The starting design is a nanobody that sits against its target mainly through CDR2. That loop's F54 and F55 lie among the target's aromatic side chains, including Y133 and W130, while binder lysines K30, K32 and K100 pair with the target's acidic E124, D152 and D150. The target is an Activator of Hsp90 ATPase homologue 1/2-like C-terminal domain-containing protein from Actinomycetes.

Hmm.

The target sequence: MTTTPSGFFQRRAEGPAVSFQRTFRAPAADVWDAITESDRLARWIGYWTGDPADGHVQFTMNAEGDENMTPARYDIRRCEPPTVLQVHTTDDFGTWDLIAELTEVEGVTTLTLSQIIDDVATIENTGPGWEYYLDRLVAAATGADPELIDFDDYYPAQQAYYLGIQQEVVDAG

The starting nanobody: QVQLVETGGGLVQPGGSLRLSCTASGFDVKYKTMTWYRQAPGKQRELVAVISAFFNRRNYTDSVRGRFTISRDNTKNMVYLQMNSLKPEDTAVYYCNVKKYDSWGQGTQVTVSS

In silico complex, binder last:
């Protein structure tokens, strides 16, 4: 199994970020549905309940044997269909700021997912984690089985790469 | 072979503290969702704390939030439960669990009594 890490450091107006890209031969609206409709999202990372018009949803991850995790409140900071979604949550140990951006050129949509970095020490773990979950998204979107993607193929195999990204963020600091 | 061994239990007065340890072998704790459960006499086993595999997210049952902290030391391949401000209702056998292999340790007894 070849897993090739591709996350990169990016300075953003929102702060330093680690960003990840995937491409889809599909309209931006279709990719948007795969990352925003609860039943579609559930195919690769988790599902949400509640009413987005309230400015937040309750999110439950479903891929890690996560029946023991309680739902997390995710605040919707930006929602500009079909191109920009920004969500935010805080748990007991950190802040999670995520920005999903879609651009479509000639029938190919590029998703850029950016995590704004609050604690550089998390990059070693979250880098391979997003590679894993984004590969599950691609599998769900292309008719492959996301459950055949194994967590153990990403770590420690990608550790050195993401320690390098961590150092880039520190050096920029 | 996957094994989990809990240590650090004991008798403590209300308001006191204990740190439980879970030593793992046969897998790396860094890459797995790890959970502490407890079981009081005559009750069902209940979730206490969880730390997720690669996003390192932590969650707690409401009755321990703010008092207990789950953590891990990947160098020693161990998971900890720091228990502060202990109450008599925290009395239970505490178990460490790794979800991927559905594997449990033998448990360690915590007794909070004046």
């Amino acid at each position: 199994m070849t897993t090739t890490p591709s996350g990169f450091f990016q300075r953003r107006a929102e702060g330093p970020a680690v960003s990840f890209q995937r491409t889809f031969r599909a309209p931006a609206a279709d990719v948007w549905d795969a990352i925003t409709e609860s039943d579609r999202l559930a195919r690769w990372i988790g599902y949400w309940t509640g009413d987005p018009a309230d400015g937040h949803v309750q999110f439950t991850m479903n891929a890690e044997g996560d029946e023991n995790m309680t739902p997390a409140r995710y605040d919707i900071r930006r929602c500009e269909p079909p191109t920009v979604l920004q969500v935010h949550t805080t748990d007991d140990f950190g802040t999670w700021d995520l920005i999903a951006e879609l651009t479509e050129v000639e029938g190919v949509t590029t998703l850029t997912l950016s995590q704004i970095i609050d604690d550089v020490a998390t990059i070693e773990n979250t880098g391979p984690g997003w590679e894993y979950y984004l590969d599950r998204l691609v599998a769900a979107a292309t008719g492959a089985d996301p459950e055949l993607i194994d967590f153990d193929d990403y770590y420690p195999a990608q550790q050195a790469y993401y320690l390098g990204i961590q150092q880039e963020v520190v050096d920029a600091g | 072979q996957v094994q989990l061994v809990e240590t650090g239990g004991g008798l403590v007065q209300p308001g006191g503290s204990l740190r439980l340890s879970c030593t793992a072998s046969g897998f790396d704790v860094k890459y797995k969702t790890m959970t502490w459960y407890r079981q009081a006499p005559g009750k069902q086993r209940e979730l206490v704390a969880v730390i997720s595999a690669f996003f390192n997210r932590r969650n707690y049952t409401d009755s321990v939030r703010g008092r207990f902290t789950i953590s891990r030391d990947n160098t020693k391949n161990m998971v900890y439960l720091q228990m502060n401000s202990l109450k008599p209702e925290d009395t239970a056998v505490y178990y460490c669990n790794v979800k991927k292999y559905d594997s449990w340790g033998q448990g360690t007894q915590v007794t909070v009594s004046s």

Residues are numbered sequentially along each chain, not by an antibody scheme. All structures here are computed, and each effect comes from comparing modelled interfaces, not from measurement. Each mutant is judged against the parent sequence, the best design up to that point.

## Positions 54 and 57

What happens with F to S at position 54 and R to K at position 57? In CDR2, F54 packs against the target's E64, G129, Y132, Y133 and F151, and R57 against its M61, M69 and W96. The result is a large predicted gain, and this mutant becomes the parent sequence. S54 hydrogen-bonds to the target's E64 and still touches F151, K57 keeps only M61, and framework Y60 gains hydrogen bonds to the target's T70. Less bulk may let the loop settle, though this mutant cannot separate the two replacements.

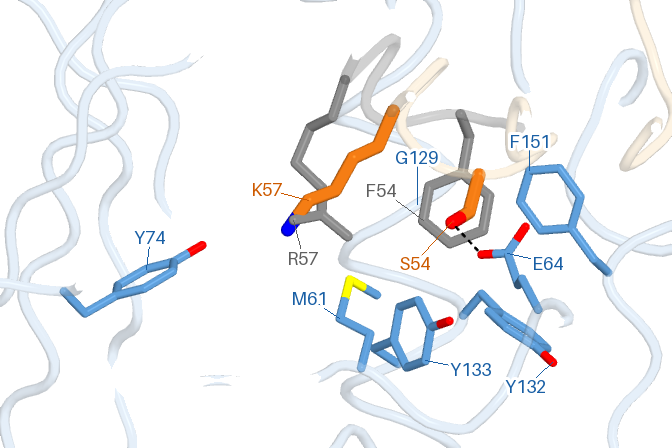
F54S and R57K near target M61, E64 and F151, with old side chains gray, new ones orange and target residues blue. In every panel, a dashed line is a polar contact in that particular model; the text counts only contacts that most of the models share.

## Tyrosine at 55

How does F to Y at position 55 fare? F55 occupies a pocket lined by the target's M61, W96, T126, G129, W130 and Y133. The replacement is predicted to destabilize the complex greatly. The model cannot place this mutant reliably, but the largely nonpolar pocket may lack room or a partner for a hydroxyl.

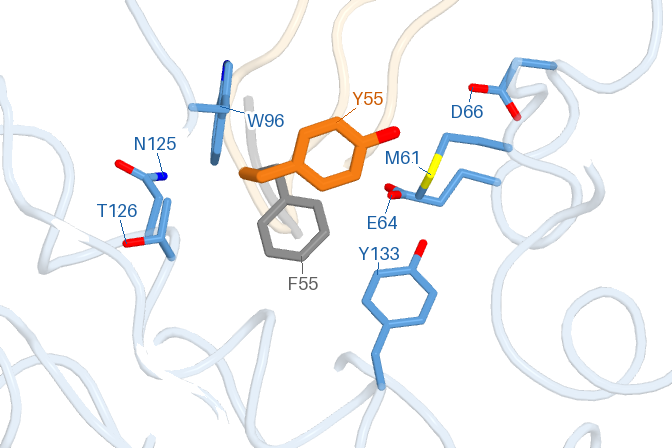
F55Y with target M61, W96, T126 and Y133.

## Positions 54 and 99

What about S to W at position 54 with K to E at position 99? S54 hydrogen-bonds to the target's E64, while K99, in CDR3, bonds to the target's A63 backbone and rests on G65. A large predicted loss follows, with no dependable binding geometry. Tryptophan could be too bulky, or glutamate could be repelled by this acidic target loop.

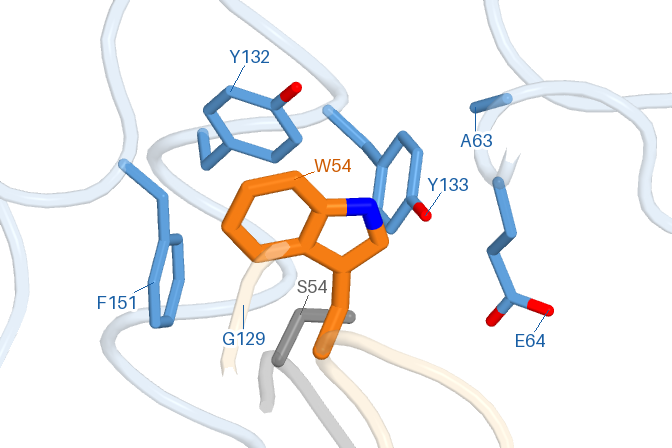
S54W with target E64, Y132, Y133 and F151.

## Positions 53 and 56

How does the complex respond to A to K at position 53 and N to R at position 56? In CDR2, A53 touches the target's F151 and bonds through its backbone to E64, while N56 leans on the target's N125. The pair brings a predicted loss. K53 reaches the target's A63 and Y132, and R56 forms a salt bridge with E124, but binder T33, L47 and Y60 lose contacts. The longer side chains may nudge the nanobody out of position.

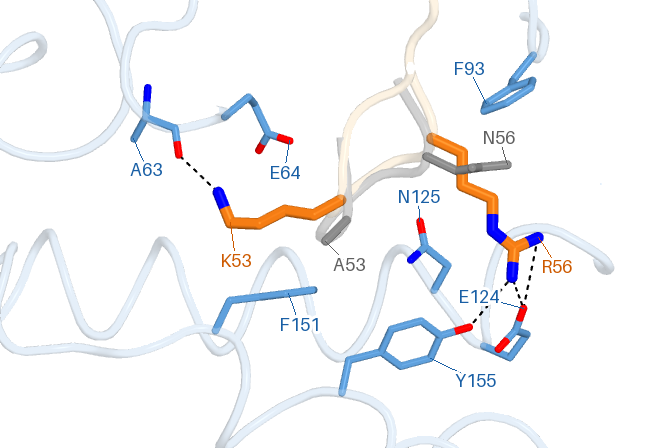
A53K and N56R with target A63, E124, N125 and F151.

## Glycine at 53

What does A to G at position 53 do? The alanine's methyl group lies against the target's F151. Removing it is predicted to destabilize the complex. The backbone bond to the target's E64 survives but the F151 contact goes, so the likely cost is lost packing, perhaps with a floppier loop.

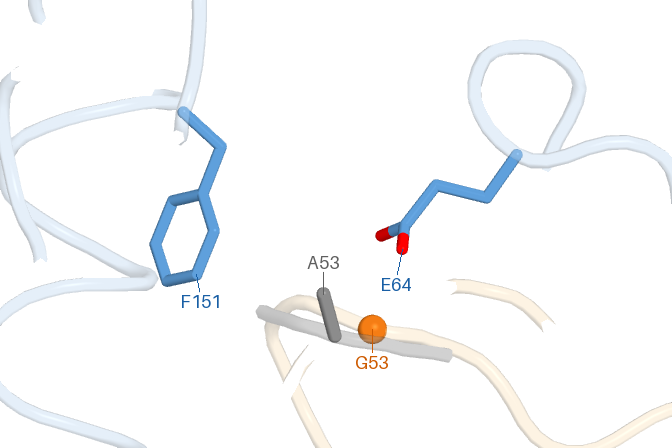
A53G with target E64 and F151.

## Leucine at 54

What comes of S to L at position 54? The serine hydrogen-bonds to the target's E64 and touches F151. The prediction is essentially unchanged, and the parent sequence keeps S54. Leucine gives up the E64 bonds but packs against the target's G129, Y132, Y133 and F151, apparently an even trade of polar for nonpolar contact.

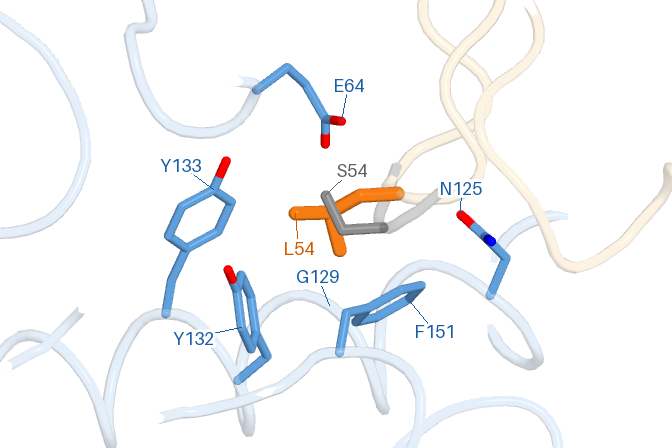
S54L with target E64, Y132, Y133 and F151.

## Positions 30 and 33

In CDR1, what follows from K to N at position 30 and T to H at position 33? K30 makes a salt bridge with the target's E124, and T33 a hydrogen bond with its E64. Together the replacements give a predicted loss. N30 only grazes the target's Y155, and H33 rests on E64 without bonding to it. Either missing polar interaction could be responsible.

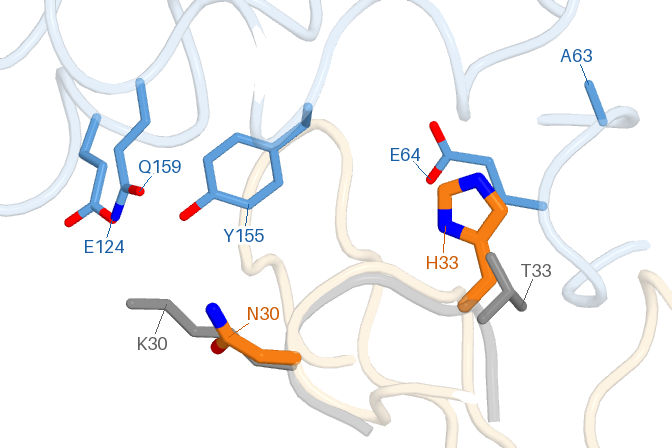
K30N and T33H with target E64, E124 and Y155.

## Valine at 57

How does K to V at position 57 turn out? The lysine lies along the target's M61. This mutant is predicted to destabilize the complex. Valine touches the target's W96 instead, and probably lacks the reach and positive charge that suit a site bordered by acidic residues.

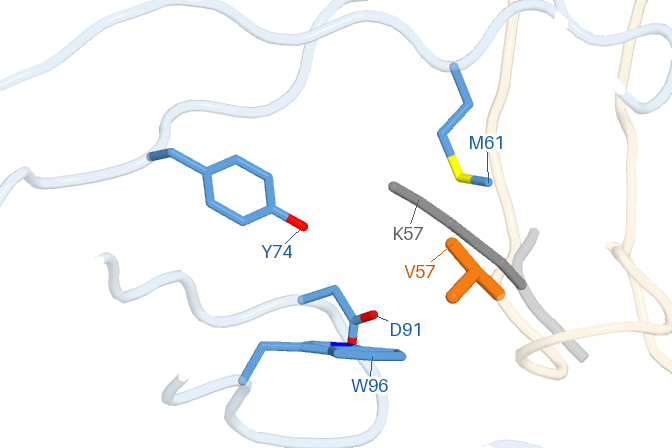
K57V with target M61, D91 and W96.

## Positions 54 and 55

What if S to F at position 54 is paired with F to L at position 55? S54 bonds to the target's E64, and F55 fills the pocket around its W96 and W130. The predicted loss is large. L55 retains only the target's W96 and T126, while F54 takes over M61, G129, W130 and Y133. The ring seems to enter the pocket from a less suitable position, though neither replacement is tested alone here.

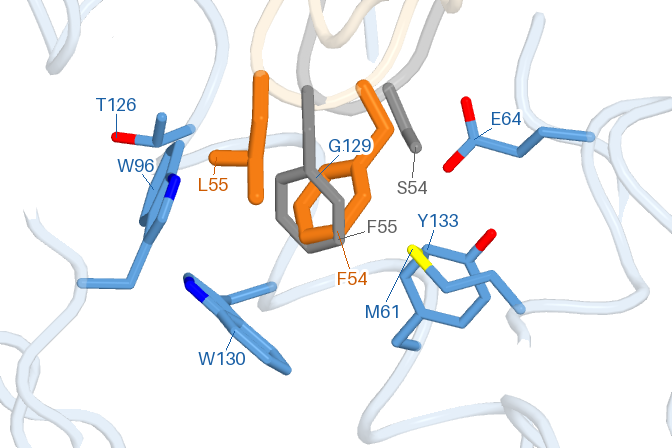
S54F and F55L with target M61, W96, W130 and Y133.

## Valine at 58

What is the effect of R to V at position 58? This CDR2 arginine packs against the target's F93. The mutant shows a large predicted loss. Valine also touches F93, so the contacts do not explain the result. Arginine's charge or its long, flat-ended shape may matter beside that ring.

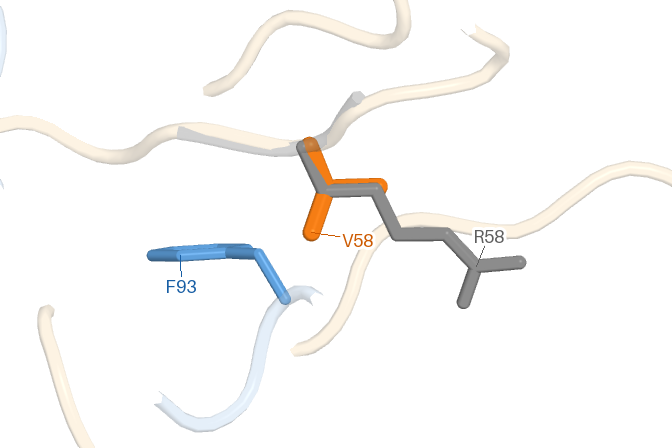
R58V with target F93.

## Leucine at 31

Where does Y to L at position 31 lead? This CDR1 tyrosine sits against the target's Y155 and P156. The change is predicted to destabilize the complex. Leucine merely brushes the target's F151, and binder K30, R58 and Y60 also lose interactions. The ring probably helps hold this edge of the interface in place.

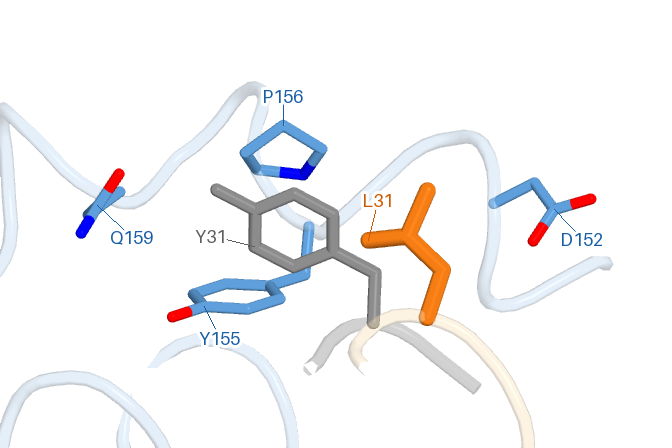
Y31L with target Y155, P156 and Q159.

## Arginine at 57

What does K to R at position 57 bring? The lysine's contact is with the target's M61. Restoring the starting residue yields a predicted gain, and the parent sequence now carries S54 and R57. Arginine forms a salt bridge with the target's D91, hydrogen-bonds to Y74 and packs against W96, probably thanks to its longer reach and broad charged tip. This suggests that the first mutant's gain came from position 54.

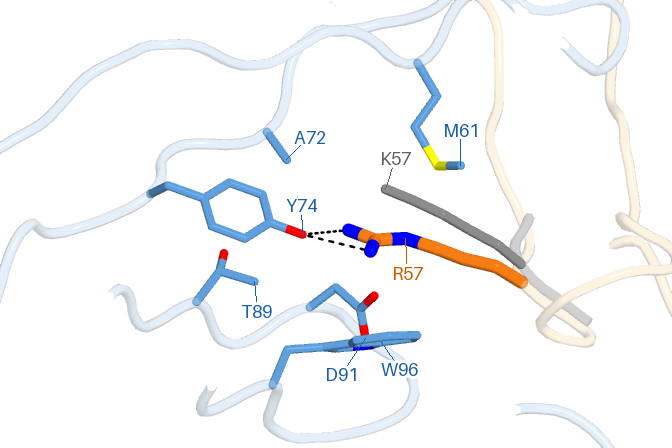
K57R with target Y74, D91 and W96.

## Tyrosine at 55 beside R57

With R57 present, how does F to Y at position 55 behave? F55 still sits among the target's M61, W96, T126, G129, W130 and Y133. Here too there is a large predicted loss. The model again finds no convincing placement, suggesting that the hydroxyl is unwelcome with either basic residue at binder position 57.

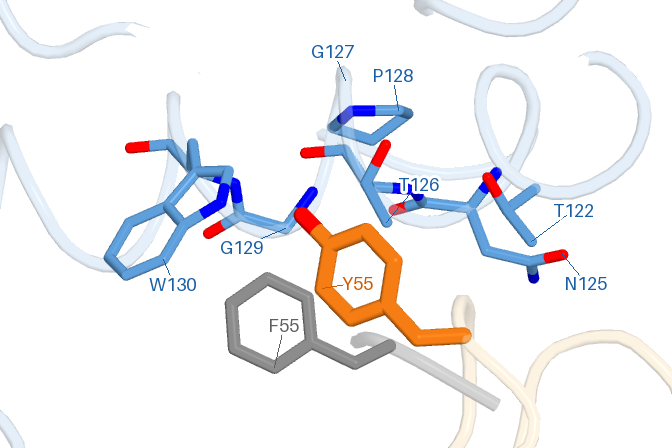
F55Y, overlaid on the earlier design's pose, with target T126, G129 and W130.

## Arginine at 99

What happens with K to R at position 99? In the current parent sequence, this CDR3 lysine only skims the target's E64 and G65. Predicted stability stays about level, so K99 remains. Arginine lies closer against the same residues but adds no salt bridge, which may be why the swap matters little.

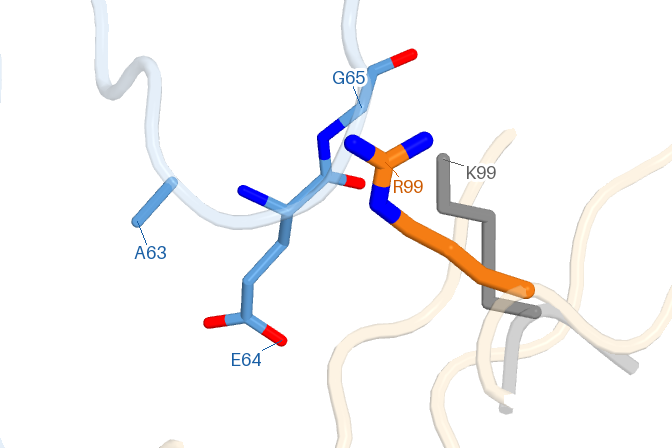
K99R with target E64 and G65.

## Glutamate at 57

How about R to E at position 57? The arginine engages the target's D91, Y74 and W96. Reversing the charge is predicted to destabilize the complex severely. Glutamate makes only glancing contact with the target's M61 and Y74, and is probably repelled by D91 and other nearby acids.

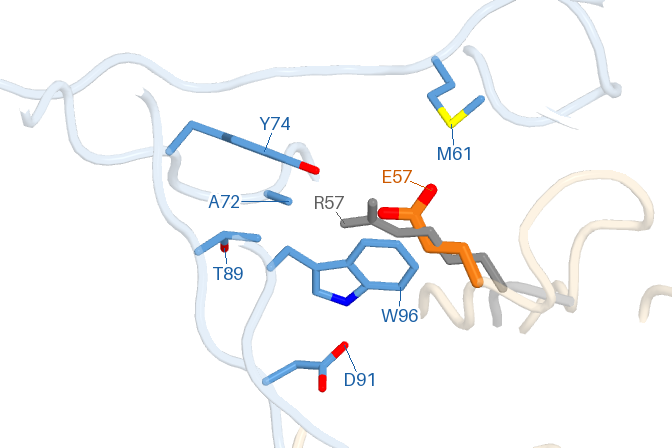
R57E with target M61, Y74, D91 and W96.

## Isoleucine at 54

What does S to I at position 54 do? The serine hydrogen-bonds to the target's E64 and touches F151. This replacement is predicted to stabilize the complex, and I54 joins the parent sequence. Isoleucine packs against the target's E64, Y132, Y133 and F151. Binder T33 and A53 lose their bonds to E64, but S52 gains one, and R57 moves its salt bridge from the target's D91 to E64. Branching near the backbone may fit this site better than leucine's shape, adding nonpolar contact while E64 stays paired.

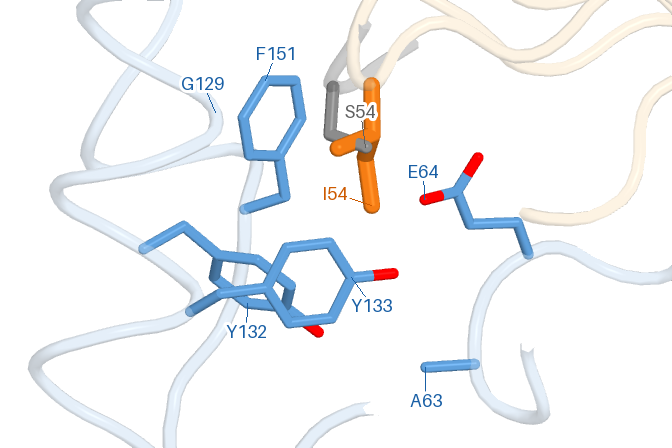
S54I with target E64, Y132, Y133 and F151.

## Methionine at 55

How does F to M at position 55 fare? The phenyl ring contacts the target's M61, W96, T126, G129, W130 and Y133. A large predicted loss results. Methionine reaches the same residues except M61, but the nanobody docks differently. A flexible chain probably cannot fix the orientation as a rigid ring does.

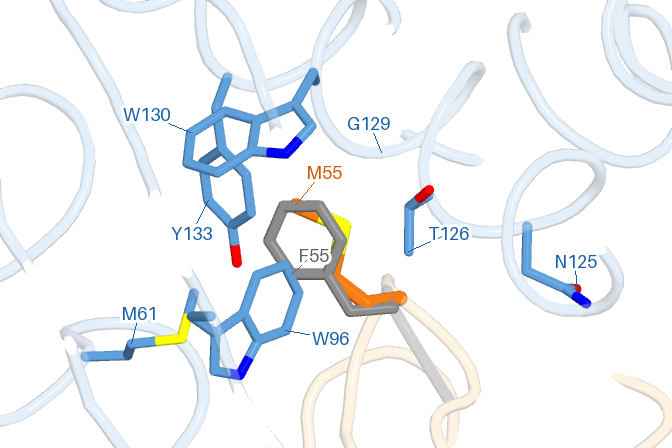
F55M with target M61, W96, W130 and Y133.

## Positions 54 and 58

What comes of I to F at position 54 with R to T at position 58? I54 packs against the target's E64, Y132, Y133 and F151, and R58 against its F93. The combination is predicted to destabilize the complex greatly. F54 loses the target's Y132 and F151, T58 still touches F93, and binder V50, S52 and N56 lose contacts. Both replacements may contribute, given the earlier results at these positions.

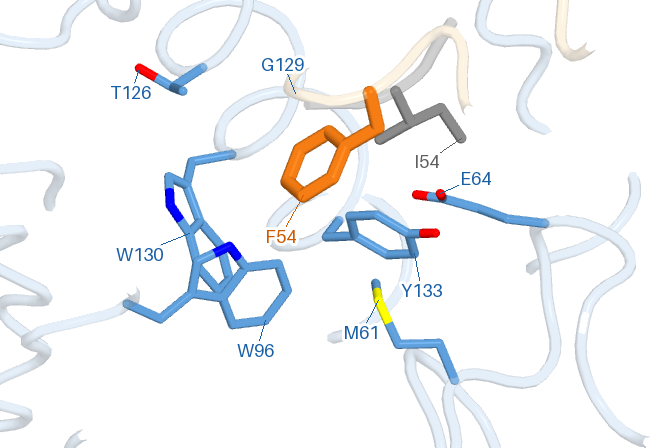
I54F with target E64, G129 and Y133.

## The resulting design

The best design differs from the start only by F to I at position 54, a large predicted gain with a confidently modelled interface.

Its sequence: QVQLVETGGGLVQPGGSLRLSCTASGFDVKYKTMTWYRQAPGKQRELVAVISAIFNRRNYTDSVRGRFTISRDNTKNMVYLQMNSLKPEDTAVYYCNVKKYDSWGQGTQVTVSS

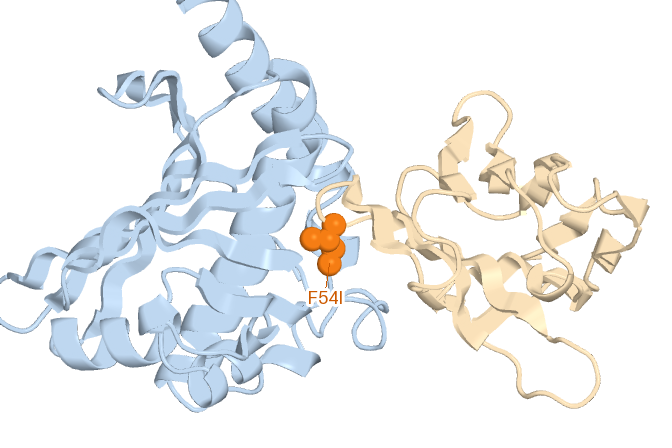
The whole final complex, with the target pale blue, the binder pale orange and the side chain that differs from the start as orange spheres.

## What this target wants

The predictions favor an interface centered on CDR2. Binder position 55 calls for phenylalanine in the pocket around the target's W96 and W130, where tyrosine and methionine fare badly. At position 54, beside the target's Y132, Y133 and F151, isoleucine does best, serine and leucine come next, and phenylalanine is disfavored. Alanine at 53 is preferred to glycine.

Around that core, the modelled complex favors positive charge facing the acidic target. Arginine is preferred at binder position 57, where valine and especially glutamate are to be avoided, and at 58 against the target's F93. Binder K30, K32 and K100 supply salt bridges, though none is tested alone, and position 99 accepts lysine or arginine. In CDR1, the predictions favor keeping the Y31 ring against the target's Y155 and P156.